A nanobody against a Micromonospora DUF6966 protein

The starting design was a 122-residue nanobody, modelled with all three of its binding loops against a helical surface of a DUF6966 domain-containing protein from Micromonospora. Every structure and every effect on binding described here was computed by a prediction model, not measured at the bench.

The target, possibly one domain of the full protein: MKNNADRLHNLLLEVAYVLRIDEPRWSSSVAGLGRRLDEAGTDRHVRQRVVRDILGLYRHGMGGFQDVVLQRDGAVLPEQQQLDRLRSALFEESRRQLAGEPL

The starting nanobody: DVQLVESGGGLVQPGGSLRLSCAASGFTFSRYIMGWFRQAPGKEREFIGAITGLFGNTWYAYSEKGRFTISRDNSKNTLYLQMNSLRPEDTAVYYCAADKYSGLRPDAIEYWGQGTLVTVSS

Computed backbone of the complex, before any changes:
């Protein structure tokens, strides 16, 4: 059975990918979290810090990660539904992994 | 050793169909975004589409919508491209690519296949 690191890593990668064209700065930020998670390997302390930083994306106010809308010329792109699903899945998985770790 | 090996190319008549395969080894296939590119003589390498590992979401270049279908089988470490209604302008070398973090930019893609030639001609 694949461990939680594989699922979280894949979610980060997919979020970064869906953002790559229209939100390259957000894509780069998310990809950076994915690289840090890769580099952490099985180090629980480092991995937990990455998980907390992922959740930090969701604590921004107006104009933050949760408010990102993929659009061109004022029209929302079809990819928006995928971003919405991936963003929710990323939050849920990050919360699940943090709740399973001692504080 | 990472390898991406395309197969299934060849000569096909206009209006025909062809399925390309890309066999992957040497890396954890399910952790990579996979893509197809093509390059016609004298042209830049052109993005066709991509497929993600977790949800299997597909993304196509606007111009290829409706004729090409990308799929993957993570249990076989294989990427596929189904091409229908082929036209002479689809003649090119077709490449598979594997990447995590570059957004499938050609100059930053982590791994490329060797390519397979597709010729669409009567």
């Amino acid at each position: 059975m694949k461990n939680n690191a594989d699922r979280l890593h894949n979610l980060l990668l997919e979020v970064a990918y869906v953002l790559r064209i229209d939100e390259p700065r957000w894509s780069s930020s998310v990809a950076g979290l994915g690289r840090r998670l890769d580099e952490a390997g099985t180090d629980r302390h480092v991995r937990q810090r990455v998980v907390r930083d992922i959740l930090g994306l969701y604590r921004h106010g107006m104009g933050g990660f949760q408010d990102v809308v993929l659009q061109r010329d004022g029209a929302v792109l079809p990819e928006q539904q995928q971003l919405d699903r991936l963003r929710s899945a990323l939050f849920e998985e990050s919360r699940r992994q943090l709740a399973g770790e001692p504080l | 050793d990472v390898q991406l090996v395309e197969s299934g190319g060849g000569l096909v008549q206009p209006g025909g169909s062809l399925r390309l395969s890309c066999a992957a080894s040497g890396f954890t296939f399910s952790r990579y975004i996979m893509g197809w590119f093509r390059q016609a003589p004298g042209k830049e390498r052109e993005f066709i589409g991509a497929i993600t590992g977790l949800f299997g979401n597909t993304w196509y270049a606007y111009s290829e919508k409706g004729r090409f279908t990308i799929s993957r089988d993570n249990s076989k470490n294989t990427l596929y491209l189904q091409m229908n209604s082929l036209r002479p302008e689809d003649t090119a070398v077709y490449y598979c690519a594997a990447d995590k973090y570059s957004g499938l930019r050609p100059d930053a893609i982590e791994y490329w296949g060797q390519g397979t030639l597709v010729t669409v001609s009567s």

Residues are numbered sequentially along each chain, not by an antibody scheme. In the binder's CDR1, R31 formed salt bridges with target D6 and D38, while I33 rested against target L13 and Y17. CDR2 gathered around target E14, with hydrogen bonds from T52 and the backbone of L54 and F55, and its W59 lay against target Y17, V18 and E79. From CDR3, K100 paired with target D38, and Y101 settled among target L13, A31, G34 and R35. Each trial mutated the best design so far, which we will call the template, and was compared with it.

1. L54N, in CDR2, reduced predicted binding. The leucine had rested against target N10 while its backbone bonded to target E14. Asparagine is similar in size but polar, so the loss of a nonpolar surface may have been the cost. The variant could not be placed reliably, and the starting design remained the template.

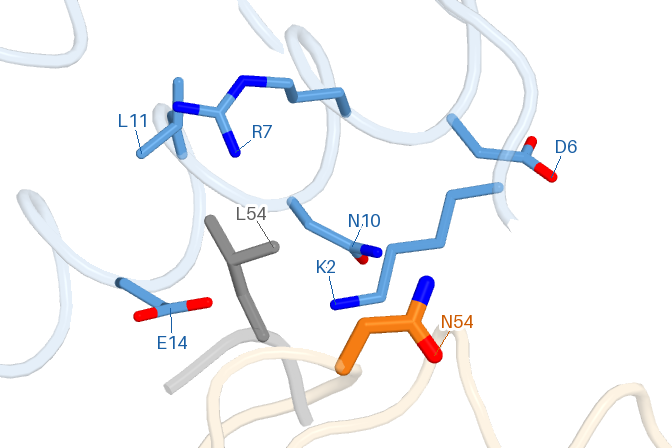
L54N is shown with the old side chain in gray, the new one in orange, and target residues including N10, L11 and E14 in blue. Throughout, dashed lines are the polar contacts of just the one model drawn; some don't hold up in repeat predictions, and the text doesn't count them.

2. G56K+N57L, also in CDR2, ranked better. Glycine had made no lasting contact, and the lysine only grazed target E14. Asparagine had brushed target E14 and Q82, whereas leucine settled against Q82; binder T52 also gained contact with target Y17. Closer packing is a plausible explanation, though neither mutation was tested alone. Both were carried forward.

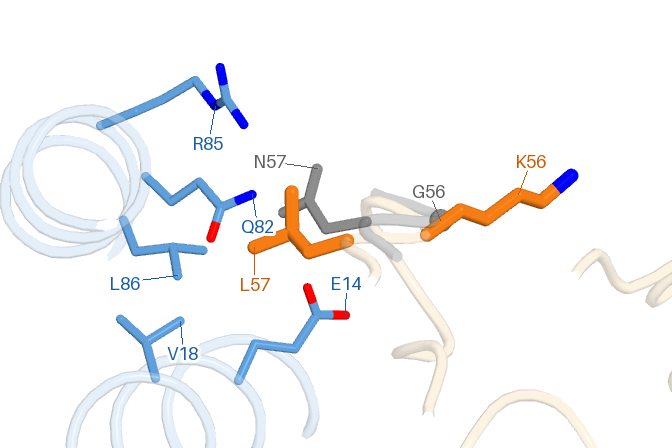
G56K+N57L is shown with target E14, V18, Q82, R85 and L86.

3. G53R+L104D, spanning CDR2 and CDR3, ranked far lower than the new template. The glycine had lightly touched target E14, and the leucine target Y17. With no dependable pose for the variant, we can only suspect that arginine crowded the loop or that aspartate was poorly suited beside an aromatic ring. The pair was dropped.

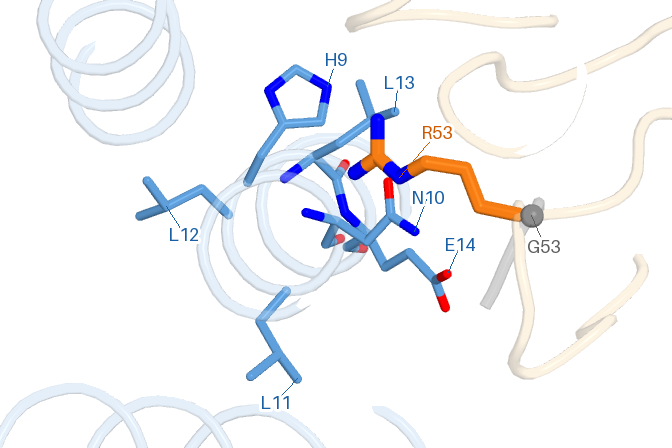
G53R is laid onto the template's pose, near target H9, N10, L13 and E14.

4. With W59D+Y101S, the nanobody was predicted to bind worse. W59 in CDR2 had covered target Y17, R20 and I21. Y101 in CDR3 had fitted against target L13, G34, R35 and D38, with hydrogen bonds to H9, D38 and the G34 backbone. Exchanging both rings for small polar groups probably removed useful surface, but the pose was uncertain and their effects could not be separated. Neither was kept.

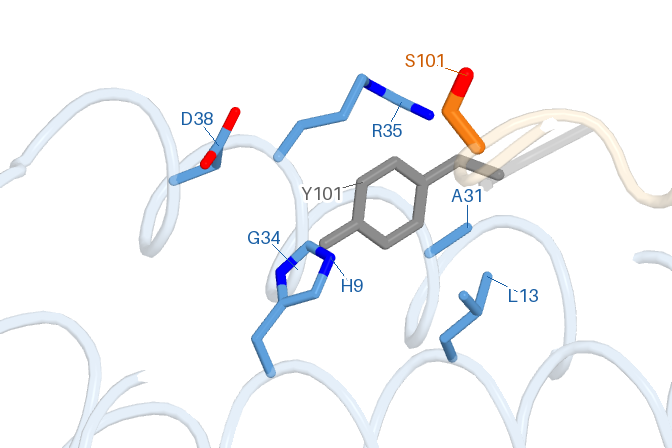
Y101S is shown among target H9, L13, G34, R35 and D38.

5. F55E, in CDR2, ranked worse and was set aside. The phenylalanine had lain against target L11, E14 and L86. No trustworthy placement emerged for glutamate, but a charged group would be expected to suit those leucines poorly, and a negative one might also be repelled by E14.

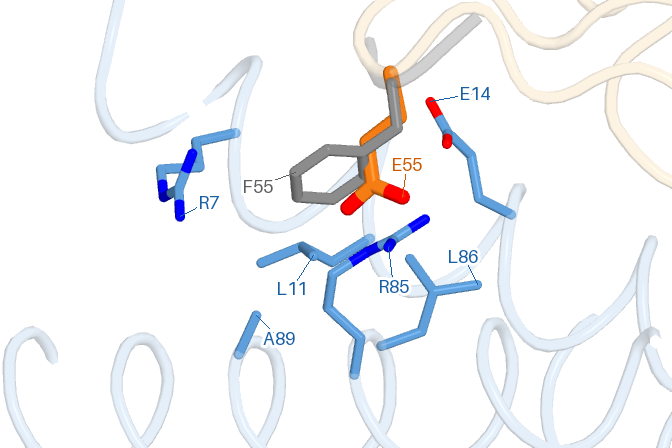
F55E is overlaid on the template's pose beside target L11, E14, R85 and L86.

6. K100I, in CDR3, greatly reduced predicted binding. Lysine had done two jobs, touching target L13 and forming a salt bridge with target D38. Isoleucine could offer hydrocarbon but no charge, which suggests that the salt bridge mattered. The variant's position was unresolved, and lysine stayed.

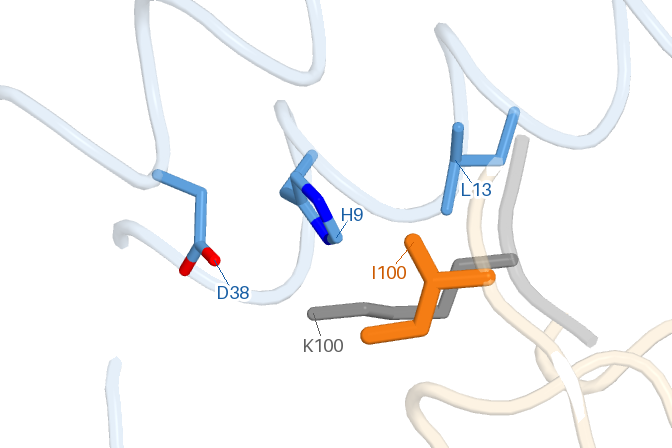
K100I is shown with target H9, L13 and D38.

7. L54S ranked lower than the template, which was retained. By now this CDR2 leucine lay against both target N10 and L11. Serine is short and polar and probably could not cover that patch, although the model gave no firm pose in which to check.

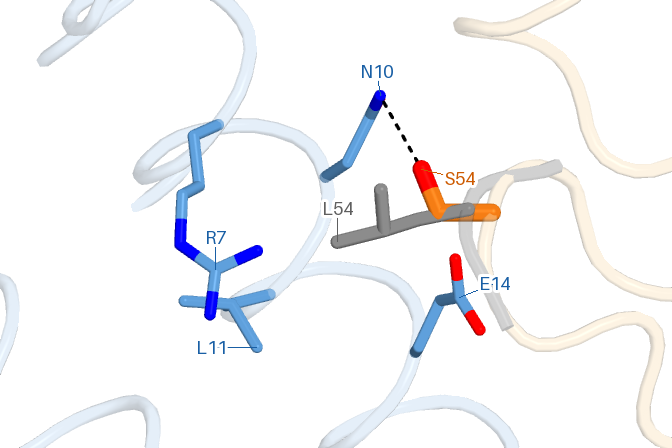
L54S appears beside target R7, N10, L11 and E14.

8. Y101I was predicted to bind far worse and was discarded. The CDR3 tyrosine had spanned the space from target H9 and L13 to G34, R35 and D38. Isoleucine is hydrophobic, but it is shorter and branched, with neither a flat ring nor a hydroxyl. No convincing complex emerged, and hydrophobic character alone seemed insufficient here.

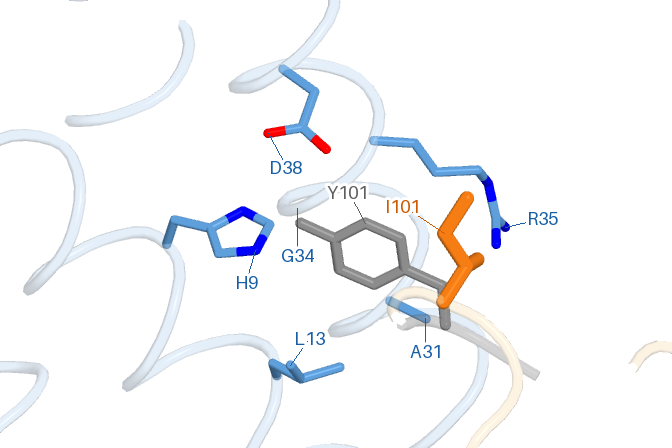
Y101I is superimposed on the template's pose among target H9, L13, G34, R35 and D38.

9. F55K ranked far worse, so phenylalanine stayed against target L11, E14 and L86. You might expect lysine to pair with E14, yet the variant had no reliable placement. Since both charges had now lost ground at this CDR2 position, the simplest reading is that the target's leucines favored a nonpolar partner.

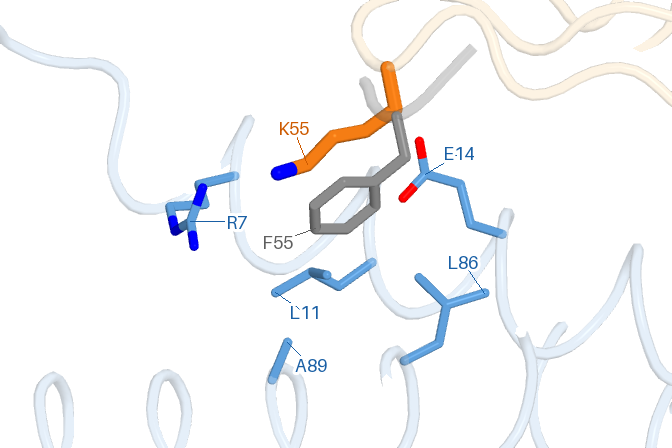
F55K is shown with target R7, L11, E14, L86 and A89.

10. After P106D, in CDR3, predicted binding was sharply reduced. The proline had no persistent contact with the target and the variant's pose was uncertain, so contacts do not explain this result. Proline restricts the backbone and may have helped hold the loop in shape. It was retained.

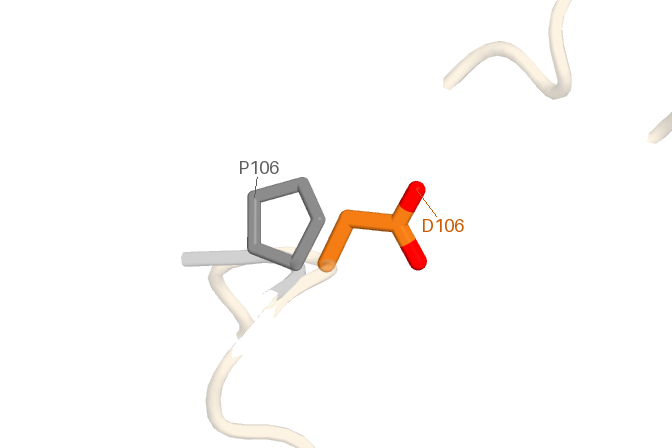
P106D is shown with no target residue close enough to be drawn.

11. Y101N ranked far lower and was not kept. Asparagine can form hydrogen bonds, as the tyrosine had with target H9 and D38, but it has much less reach and little surface to offer target L13, G34 and R35. The model could not settle on a pose. Polar groups alone apparently did not replace the ring.

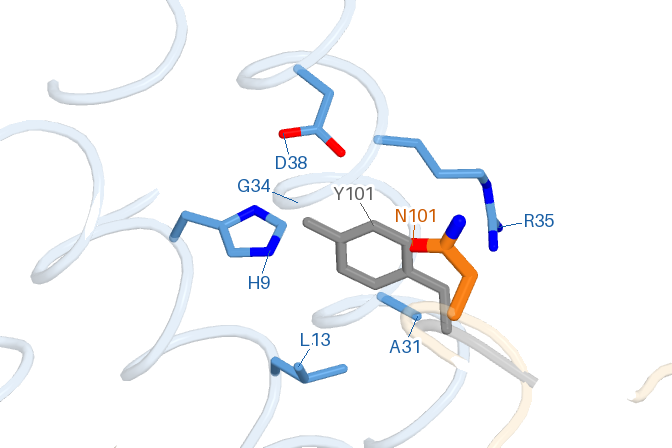
Y101N is laid onto the template's pose with target H9, L13, G34, R35 and D38.

12. A50Y+G103R was predicted to bind much worse. A50 in CDR2 had just grazed target Y17, and G103 in CDR3 had just reached target R20. Tyrosine may have been too bulky, or arginine may have brought like charges together. The variant lacked a credible pose and either mutation could have been responsible, so the template stood.

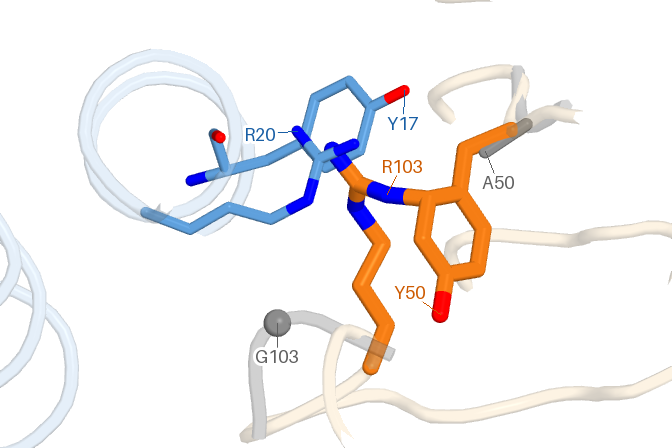
A50Y+G103R is overlaid on the template's pose near target Y17 and R20.

13. R31L, in CDR1, reduced predicted binding. The arginine had formed salt bridges with target D6 and D38 and a hydrogen bond with target H9. A leucine side chain can do neither, making it a likely mismatch for this acidic patch. Its own contacts could not be established, and arginine remained.

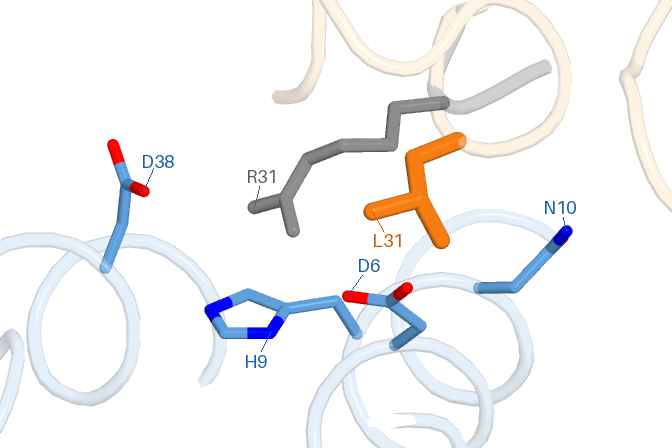
R31L is shown beside target D6, H9, N10 and D38.

14. T58K left predicted binding essentially unchanged. Neither threonine nor lysine kept up a contact with the target from this CDR2 position, so the added charge presumably had little to gain or disturb. The mutation was not carried forward.

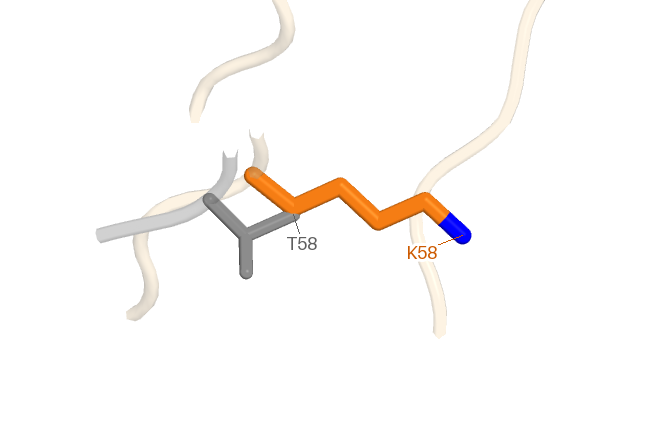
T58K appears without any target residue near enough to include.

15. L54Y ranked far worse, and leucine kept its place in CDR2 against target N10 and L11. Tyrosine may have been too large for the site, though its placement was doubtful. Taken with asparagine and serine, this suggested a preference for a nonpolar side chain of moderate size.

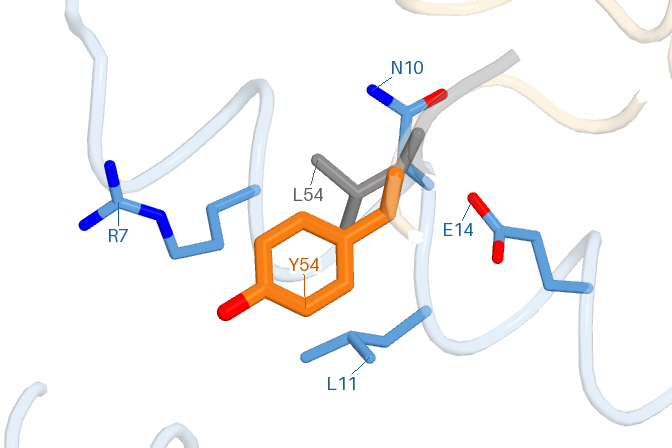
L54Y is shown with target R7, N10, L11 and E14.

16. G103L, in CDR3, greatly improved predicted binding. Where glycine had only skimmed target R20, leucine lay against target A16, Y17 and R20. It seems to have filled an unused space along that helix, where a methyl group, an aromatic ring and arginine's hydrocarbon stem could all accommodate it. Arginine had been tried here only alongside A50Y, so the two substitutions cannot be compared cleanly. G103L joined the template.

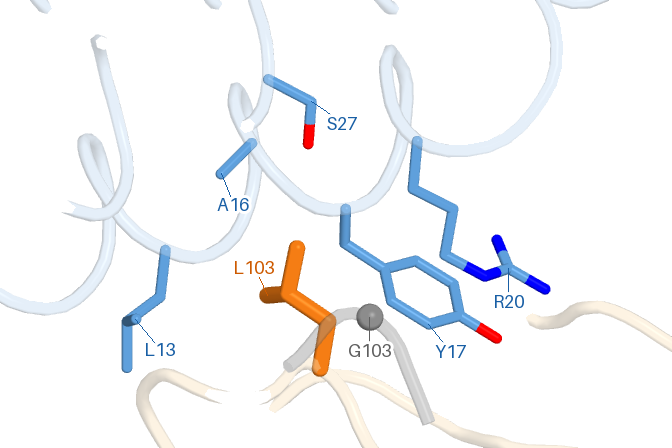
G103L is shown with target L13, A16, Y17, R20 and S27.

17. Y101F ranked higher than that template. Removing the hydroxyl cost the hydrogen bonds to target H9 and the G34 backbone. The ring, however, still met target H9, L13, G34 and R35 and now also reached L12 and A31, while the backbone bond to R35 persisted. Elsewhere, binder G53 gained a backbone hydrogen bond to target E14, and binder K100 lost contact with target L13. Set beside the isoleucine, asparagine and serine variants, this pointed to the aromatic ring as the important feature. The mutation was kept.

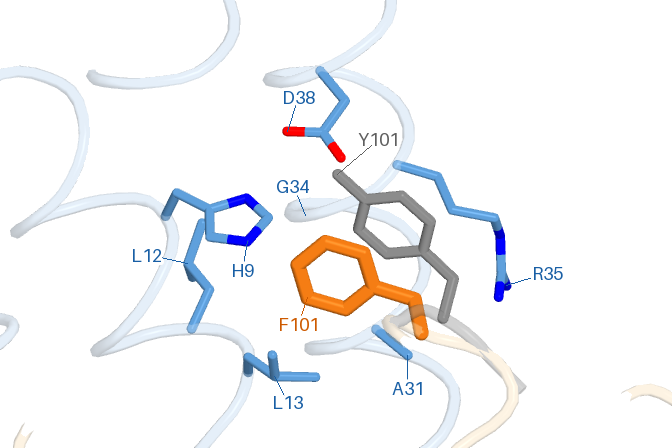
Y101F is shown among target H9, L12, L13, A31, G34 and R35.

18. I33V, in CDR1, was predicted to bind worse and was not adopted. Valine touched target L13 and Y17 just as isoleucine had, but binder G53 lost its backbone bond to target E14. Being one carbon smaller, valine may have filled the site less snugly and let the neighboring loop shift.

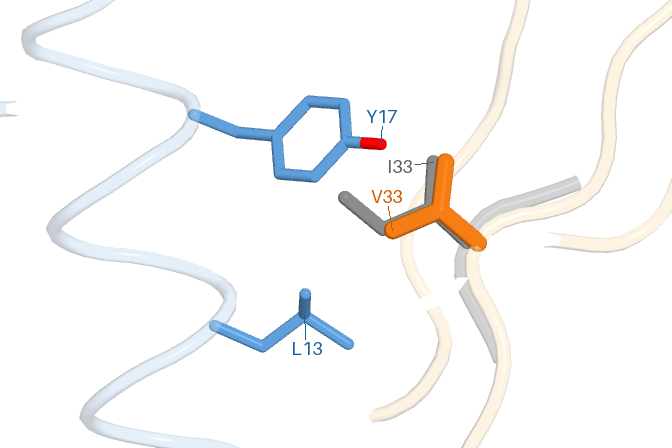
I33V is shown against target L13 and Y17.

The best design overall carried G56K+N57L+Y101F+G103L. It ranked far better than the starting nanobody, and its interface was predicted with confidence.

Its sequence: DVQLVESGGGLVQPGGSLRLSCAASGFTFSRYIMGWFRQAPGKEREFIGAITGLFKLTWYAYSEKGRFTISRDNSKNTLYLQMNSLRPEDTAVYYCAADKFSLLRPDAIEYWGQGTLVTVSS

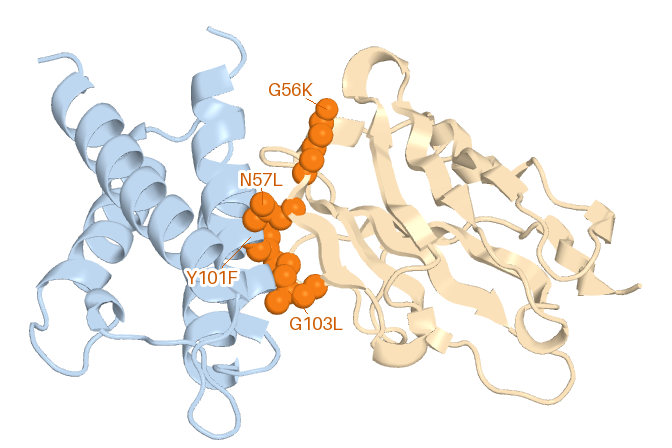
The whole final complex is shown with the target in pale blue, the binder in pale orange, and the side chains of G56K+N57L+Y101F+G103L as orange spheres.

So what did this target want from a binder? The predictions favored well-fitted nonpolar side chains along its helices. Binder position 101 did best with an aromatic ring, phenylalanine ahead of tyrosine, between target L13 and G34. Leucine at binder 103 covered target A16, Y17 and R20, and isoleucine at binder 33 outranked valine against target L13 and Y17. In CDR2, the favored residues were leucine at 54, against target N10 and L11, and phenylalanine at 55, against target L11 and L86. Binder L57 extended that surface to target Q82, although its predicted benefit was seen only together with K56.

The predictions also favored keeping the polar anchors: positive side chains at binder 31 and 100, facing the target's acidic patch of D6 and D38. The best design preserved the CDR2 hydrogen bonds around target E14 as well.

On the binder, the predictions argued against charge at 55, small polar residues or tyrosine at 54, loss of the ring at 101, hydrophobic replacements at 31 or 100, and aspartate in place of P106, even though that proline made no lasting contact. G53R, L104D, W59D, A50Y and G103R call for more tentative caution, since each ranked lower only as part of a pair.